Side-chain swaps in a nanobody against an archaeal anticodon-binding domain protein

The target was the aminoacyl-tRNA synthetase class I anticodon-binding domain-containing protein of a Candidatus Bathyarchaeota archaeon.

Target sequence: MKAVTLTPQEAEAVKALMDALRAAEGEDEFQSAVFDVARAAGMRPGKLFRVLYQILLGRPQGPRFGPYVVAMGKESVIRELEKTVSGR

Starting nanobody, numbered sequentially along the chain: QVQLVESGGGLVQAGGSLRLSCGASGTISIILIMGWYRQASGKQRELVASIFLSGLTKYADSVKGRFTISRDNAKNTVYLQMNSLKPEDTAVYYCKASGSLPLTDSDYWGQGTQVTVSS

The two are predicted to dock like this:
Amino acid sequence: MKAVTLTPQEAEAVKALMDALRAAEGEDEFQSAVFDVARAAGMRPGKLFRVLYQILLGRPQGPRFGPYVVAMGKESVIRELEKTVSGR
Amino acid sequence: QVQLVESGGGLVQAGGSLRLSCGASGTISIILIMGWYRQASGKQRELVASIFLSGLTKYADSVKGRFTISRDNAKNTVYLQMNSLKPEDTAVYYCKASGSLPLTDSDYWGQGTQVTVSS
Repeated sequence: MKAVTLTPQEAEAVKALMDALRAAEGEDEFQSAVFDVARAAGMRPGKLFRVLYQILLGRPQGPRFGPYVVAMGKESVIRELEKTVSGR
Repeated sequence: QVQLVESGGGLVQAGGSLRLSCGASGTISIILIMGWYRQASGKQRELVASIFLSGLTKYADSVKGRFTISRDNAKNTVYLQMNSLKPEDTAVYYCKASGSLPLTDSDYWGQGTQVTVSS
């Protein structure tokens, strides 16, 4: 996991996404959570997806997010996101 | 700070219906997930239903087909329509709000409303 510098808006969105993922179960809820956070943050969904994959994969693109979280485990995904928003 | 105010609990005969409401106030944050949990005497609090900002819903197996969750995003209000009530549904029902933008300190819980279903 490489250092990713987030804007304040991006960091807030990622933190809110971690909360939504904790409440979510299953592929559809994980996928919907990204769109819900983007809407609430006033951010285009594509931008939020790119930020997430930069954090999780070190690149701006990746597989569909819902299935990805199922495959990796939501606690593992949340842990990786937390590392970035805490500035580690 | 988010403040959650529940209403609609009470005493009802088995087979009856109740509608719970929970309004969130005290903030301009958009709440991502709203839901209902319940706790029967001597048991752990359990999820009953939750609903995402998009309208996607989740239900405990024990209430599927009988309970319906909905939300009014403009009012930050969540509802639980409870039909075909059973004595096993007797519990304190708590409203919960999770995830918000702008961020708030933590998840928020209501004070709870008693639902009692007589046999």

All structures and all effects on binding described here were predicted by computation, and none was measured in a laboratory.

Trial 1. The swap K58L, in CDR2, was computed to be strongly unfavorable. The binder's K58 had rested against target E29 and formed a salt bridge with it, whereas the variant could not be placed reliably on the target. Leucine has no charge to offer a carboxylate, so the loss of that pairing was a likely cause. The starting sequence remained the working design.

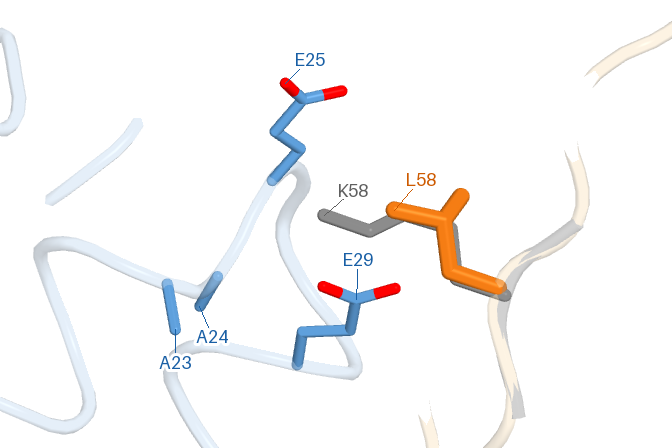
K58L overlaid on the earlier pose near target A23, A24, E25 and E29, with the old side chain gray, the new one orange and target residues blue. These views use one predicted model apiece and draw its polar contacts as dashes; the text follows the consensus of the predictions, so the two can differ.

Trial 2. L32K, in CDR1, was also computed to be strongly unfavorable and was discarded. The leucine had lain against target A16 and V37, and with lysine the binding arrangement became uncertain. These nonpolar neighbors probably could not compensate a charged amine for the water it would give up on burial.

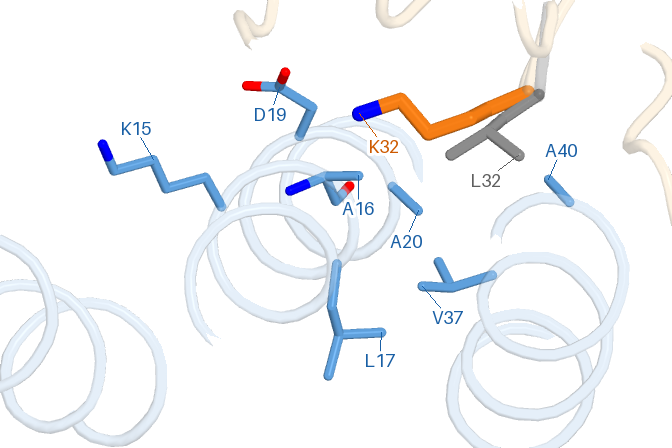
L32K overlaid on the earlier pose, with target A16, A20, V37 and A40 among the residues drawn.

Trial 3. For P102S, in CDR3, the computed effect was highly unfavorable, and proline stayed. It had only grazed target E12, so its contacts did not explain why the variant lacked a dependable pose. Proline restricts the backbone, and it may have held the neighboring binder residues L101 and L103 in position.

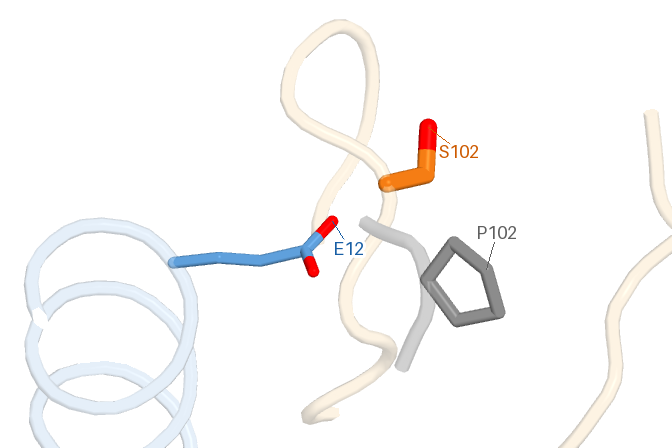
P102S overlaid on the earlier pose beside target E12.

Trial 4. S54L, in CDR2, was computed to be favorable. Serine had made a hydrogen bond to target S32 and a backbone hydrogen bond to target D36. Leucine gave up the former, kept the latter and settled against target F35, D36 and R39. Nearby, binder F52 reached D36, while binder L53 gained a backbone hydrogen bond to D36 and contact with R39. In CDR3, L101 lost touch with target V37. Covering the phenylalanine ring and the aliphatic stem of the arginine apparently outweighed the losses, and S54L entered the working design.

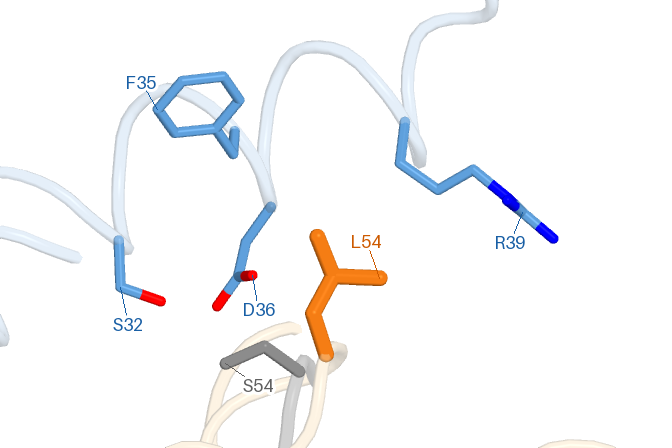
S54L with target S32, F35, D36 and R39.

Trial 5. Together, L56F + L101F were computed to be strongly unfavorable, and neither was kept. In CDR2, L56 had touched target D28, E29 and S32, while in CDR3, L101 had covered target E12, A16, A40 and A41. No trustworthy complex emerged with the phenylalanines. Either rigid ring could have crowded the helical surface, but their effects could not be separated.

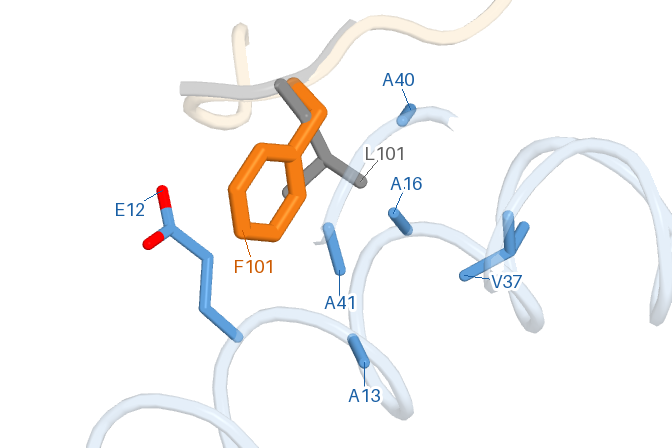
L101F with target E12, A13, A16, V37, A40 and A41.

Trial 6. The CDR2 swap L53V was computed to be very unfavorable. L53 had combined a backbone hydrogen bond to target D36 with packing against D36, R39 and A40, and the valine variant found no well-defined placement. Valine is shorter and branches next to the backbone, so it probably could not fill the same space. Leucine was retained.

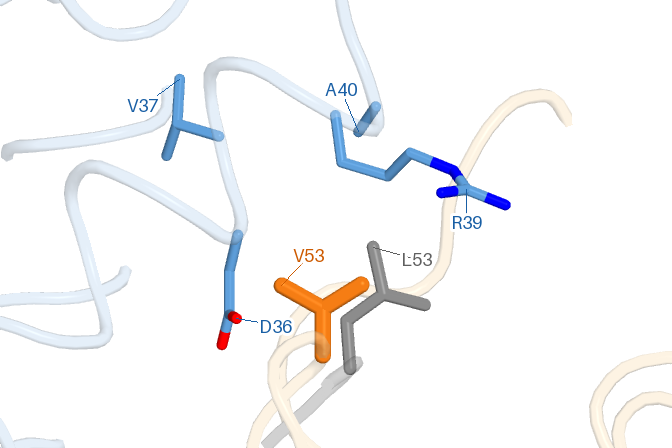
L53V overlaid on the earlier pose near target D36, V37, R39 and A40.

Trial 7. A strongly unfavorable effect was computed for L56I, leaving the working design unchanged. Leucine had fitted along target D28, E29 and S32, but the isoleucine variant had no reliable pose. Because these side chains are isomers of similar hydrophobicity, the result suggested that the site was sensitive to shape, here the position of the branch.

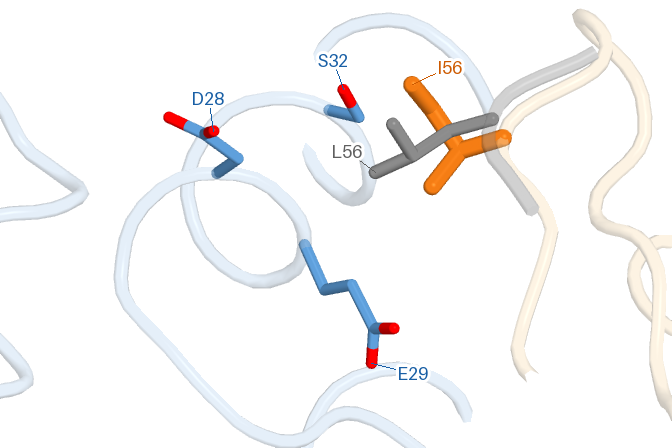
L56I with target D28, E29 and S32.

Trial 8. L54R was computed to be strongly unfavorable and was dropped. The leucine's contacts with target F35, D36 and R39 gave way to an uncertain complex. Although arginine might in principle have paired with D36, it would also have brought positive charge near R39 and replaced a compact nonpolar group beside F35. Either could have contributed.

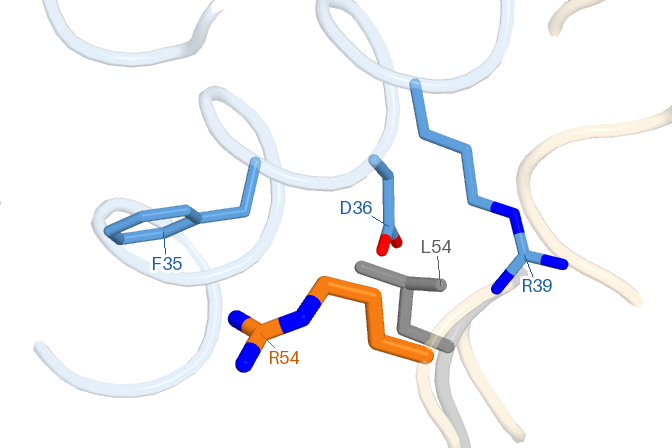
L54R with target F35, D36 and R39.

Trial 9. The pair L53N + S98K was computed to be highly unfavorable, and both swaps were set aside. L53 had lain across target D36, R39 and A40, whereas S98, in CDR3, had only brushed target A23. The variant could not be positioned with confidence. A polar amide may have been a poor substitute for leucine's packing, though the long, charged lysine could equally have interfered.

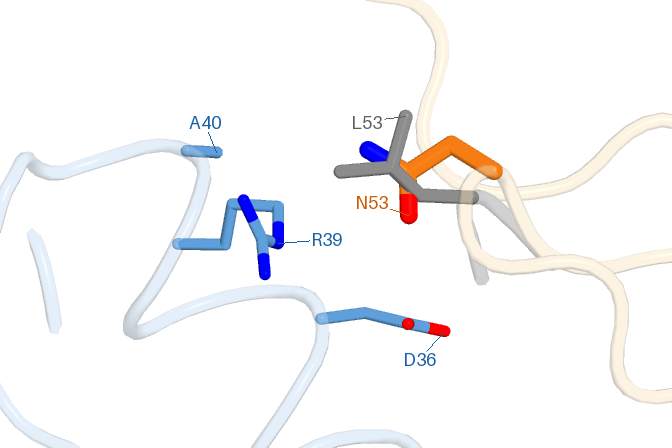
L53N with target D36, R39 and A40.

Trial 10. When L32P + L54I were introduced, the effect was computed to be strongly unfavorable. L32 had met target A16 and V37, and L54 had met target F35, D36 and R39, but no credible pose remained. Proline could have distorted CDR1, and isoleucine could have fitted poorly in CDR2. With the cause unresolved, both leucines stayed.

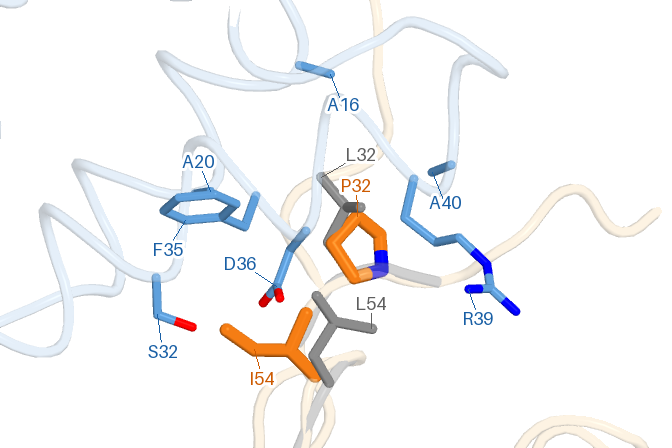
L32P + L54I overlaid on the earlier pose, with target A16, F35, D36 and R39 among the residues drawn.

Trial 11. F52R + G99L were likewise computed to be strongly unfavorable and were not adopted. The ring of F52, in CDR2, had spanned target A24, E29, A33 and D36, while G99, in CDR3, had scarcely reached target D19. The variant's placement was unreliable. Arginine may have suited the alanines poorly despite the acids nearby, or leucine may have strained a loop that relied on glycine's small size and flexibility.

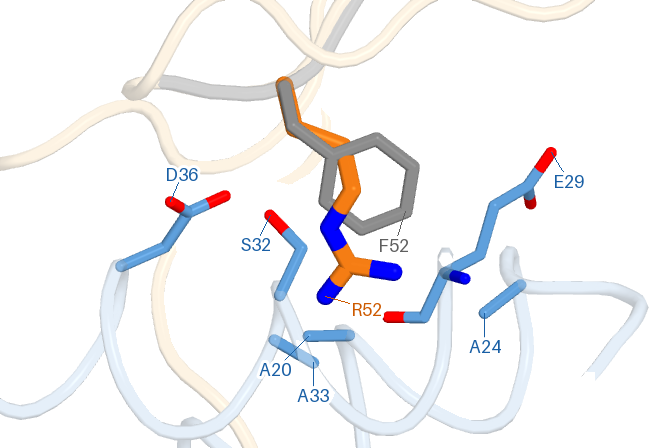
F52R overlaid on the earlier pose near target A20, A24, E29, S32, A33 and D36.

Trial 12. The CDR3 pair L101V + L103A was computed to be strongly favorable. V101 kept contact with target A40 and A41 but withdrew from E12 and A16. A103 still touched target K15 and A16, and it exchanged packing against E12 for a backbone hydrogen bond to that residue, a bond also seen in the starting design. Binder L32 gained contact with target D36, while binder D105 came close to the like-charged target D19. Smaller side chains may have let the loop sit more comfortably against the helices, although neither swap could be credited alone. Both joined S54L in the working design.

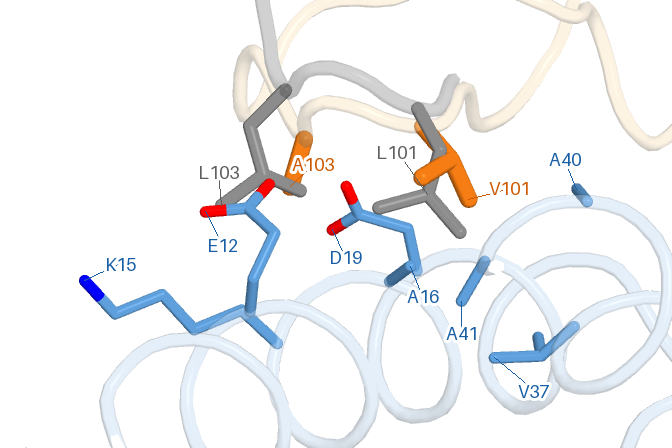
L101V + L103A with target E12, K15, A16, D19, V37, A40 and A41.

Trial 13. For L53P, the effect was computed to be highly unfavorable, so leucine remained. Its backbone hydrogen bond to target D36 and its packing on D36, R39 and A40 were replaced by an ill-defined complex. Proline lacks an amide hydrogen, constrains the backbone and has little reach, so it plausibly disturbed both kinds of interaction.

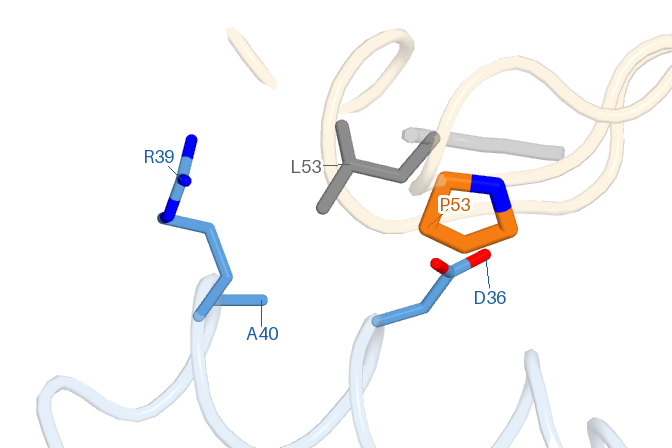
L53P overlaid on the earlier pose near target D36, R39 and A40.

Trial 14. F52W was computed to be favorable. Tryptophan preserved the phenylalanine's contacts with target E29, A33 and D36, extended to A20 and A24, and formed a hydrogen bond to E29. Binder L32 meanwhile lost contact with target A16. The indole probably suited this site because its broad face could cover the alanines while its NH served the glutamate. The swap was carried into the working design.

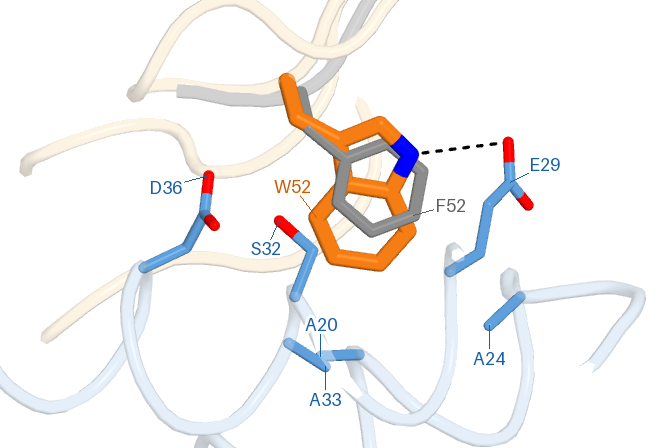
F52W with target A20, A24, E29, S32, A33 and D36.

Trial 15. In combination, L54F + D105N were computed to be unfavorable. N105, in CDR3, kept the backbone hydrogen bond to target D19, removed the like-charge pairing and added a hydrogen bond to target R22. F54 still touched target D36 and R39 but lost F35 and the backbone hydrogen bond to D36. Binder W52 also left D36, and binder L53 left R39 and A40. The pattern suggested that the ring had displaced CDR2, but neither swap was tested alone, and neither was kept.

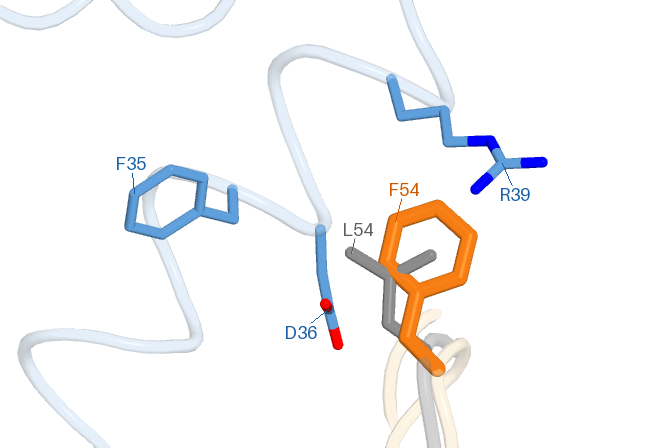
L54F with target F35, D36 and R39.

Trial 16. An unfavorable effect was computed for L56Y. Tyrosine touched target D28 and E29 just as leucine had, yet E29 lost both its hydrogen bond with binder W52 and its salt bridge with binder K58. The larger ring appeared to disturb its neighbors' polar interactions, again pointing to a need for leucine's particular shape. The working design kept L56.

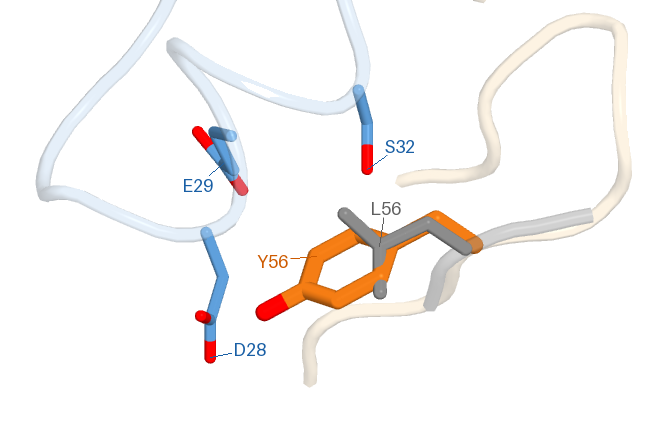
L56Y with target D28, E29 and S32.

Trial 17. L53I was computed to be unfavorable and was not retained. Isoleucine preserved the backbone hydrogen bond and packing with target D36 but no longer reached R39 or A40, and binder L32 lost its contact with D36. As with valine, branching next to the backbone seemed to put nonpolar bulk in a less useful place.

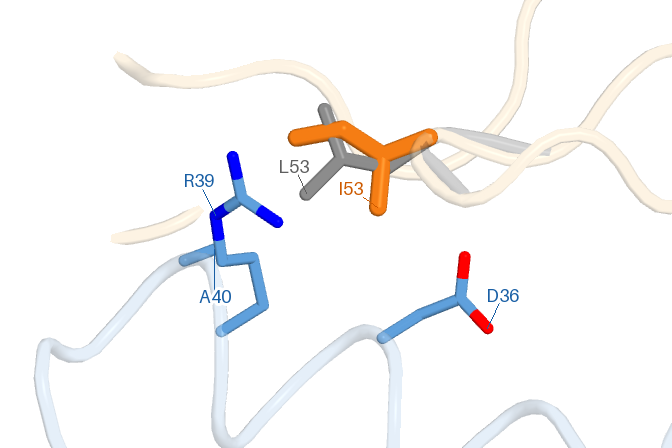
L53I with target D36, R39 and A40.

The best design overall carried F52W + S54L + L101V + L103A. Its modelled interface was confident, and its predicted binding was far more favorable than that of the starting nanobody.

Final sequence: QVQLVESGGGLVQAGGSLRLSCGASGTISIILIMGWYRQASGKQRELVASIWLLGLTKYADSVKGRFTISRDNAKNTVYLQMNSLKPEDTAVYYCKASGSVPATDSDYWGQGTQVTVSS

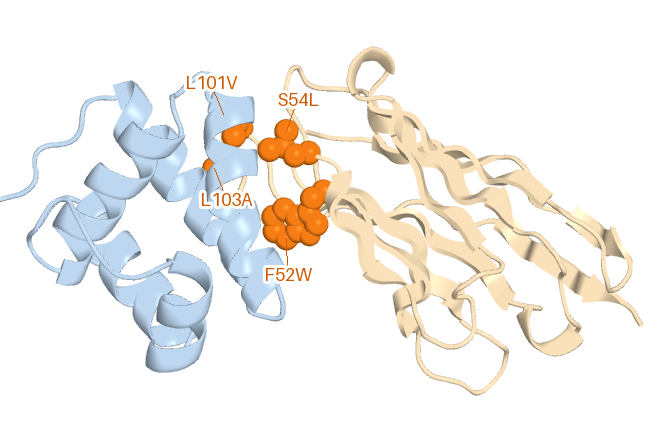
The whole final complex, with the target pale blue, the binder pale orange and the side chains that differ from the start as orange spheres.

Taken together, the predictions favored a binder whose CDR2 fitted closely along the target helix from D28 to A40. They preferred tryptophan at binder position 52, covering target alanines and hydrogen-bonding to E29, and a positive side chain, lysine, at 58 to pair with the same glutamate. Leucine was the preferred residue at 53, 54 and 56. The backbone at 53 and 54 bonded to target D36, their side chains covered the surface around F35, R39 and A40, and L56 lay beside D28 and E29.

In CDR1, the favored design had nonpolar I30 against target A40 and L32 against target D36 and V37. In CDR3, the predictions favored keeping P102 between a smaller pair, V101 and A103, with backbone hydrogen bonds from A103 to target E12 and from D105 to target D19.

They argued against lysine at binder position 32, arginine at 54, loss of the charge at 58 and serine at 102. They also disfavored valine, isoleucine or proline at 53 and isoleucine or tyrosine at 56. On this target, hydrophobicity alone was a poor guide to predicted binding, since even an isomer of leucine could be unfavorable.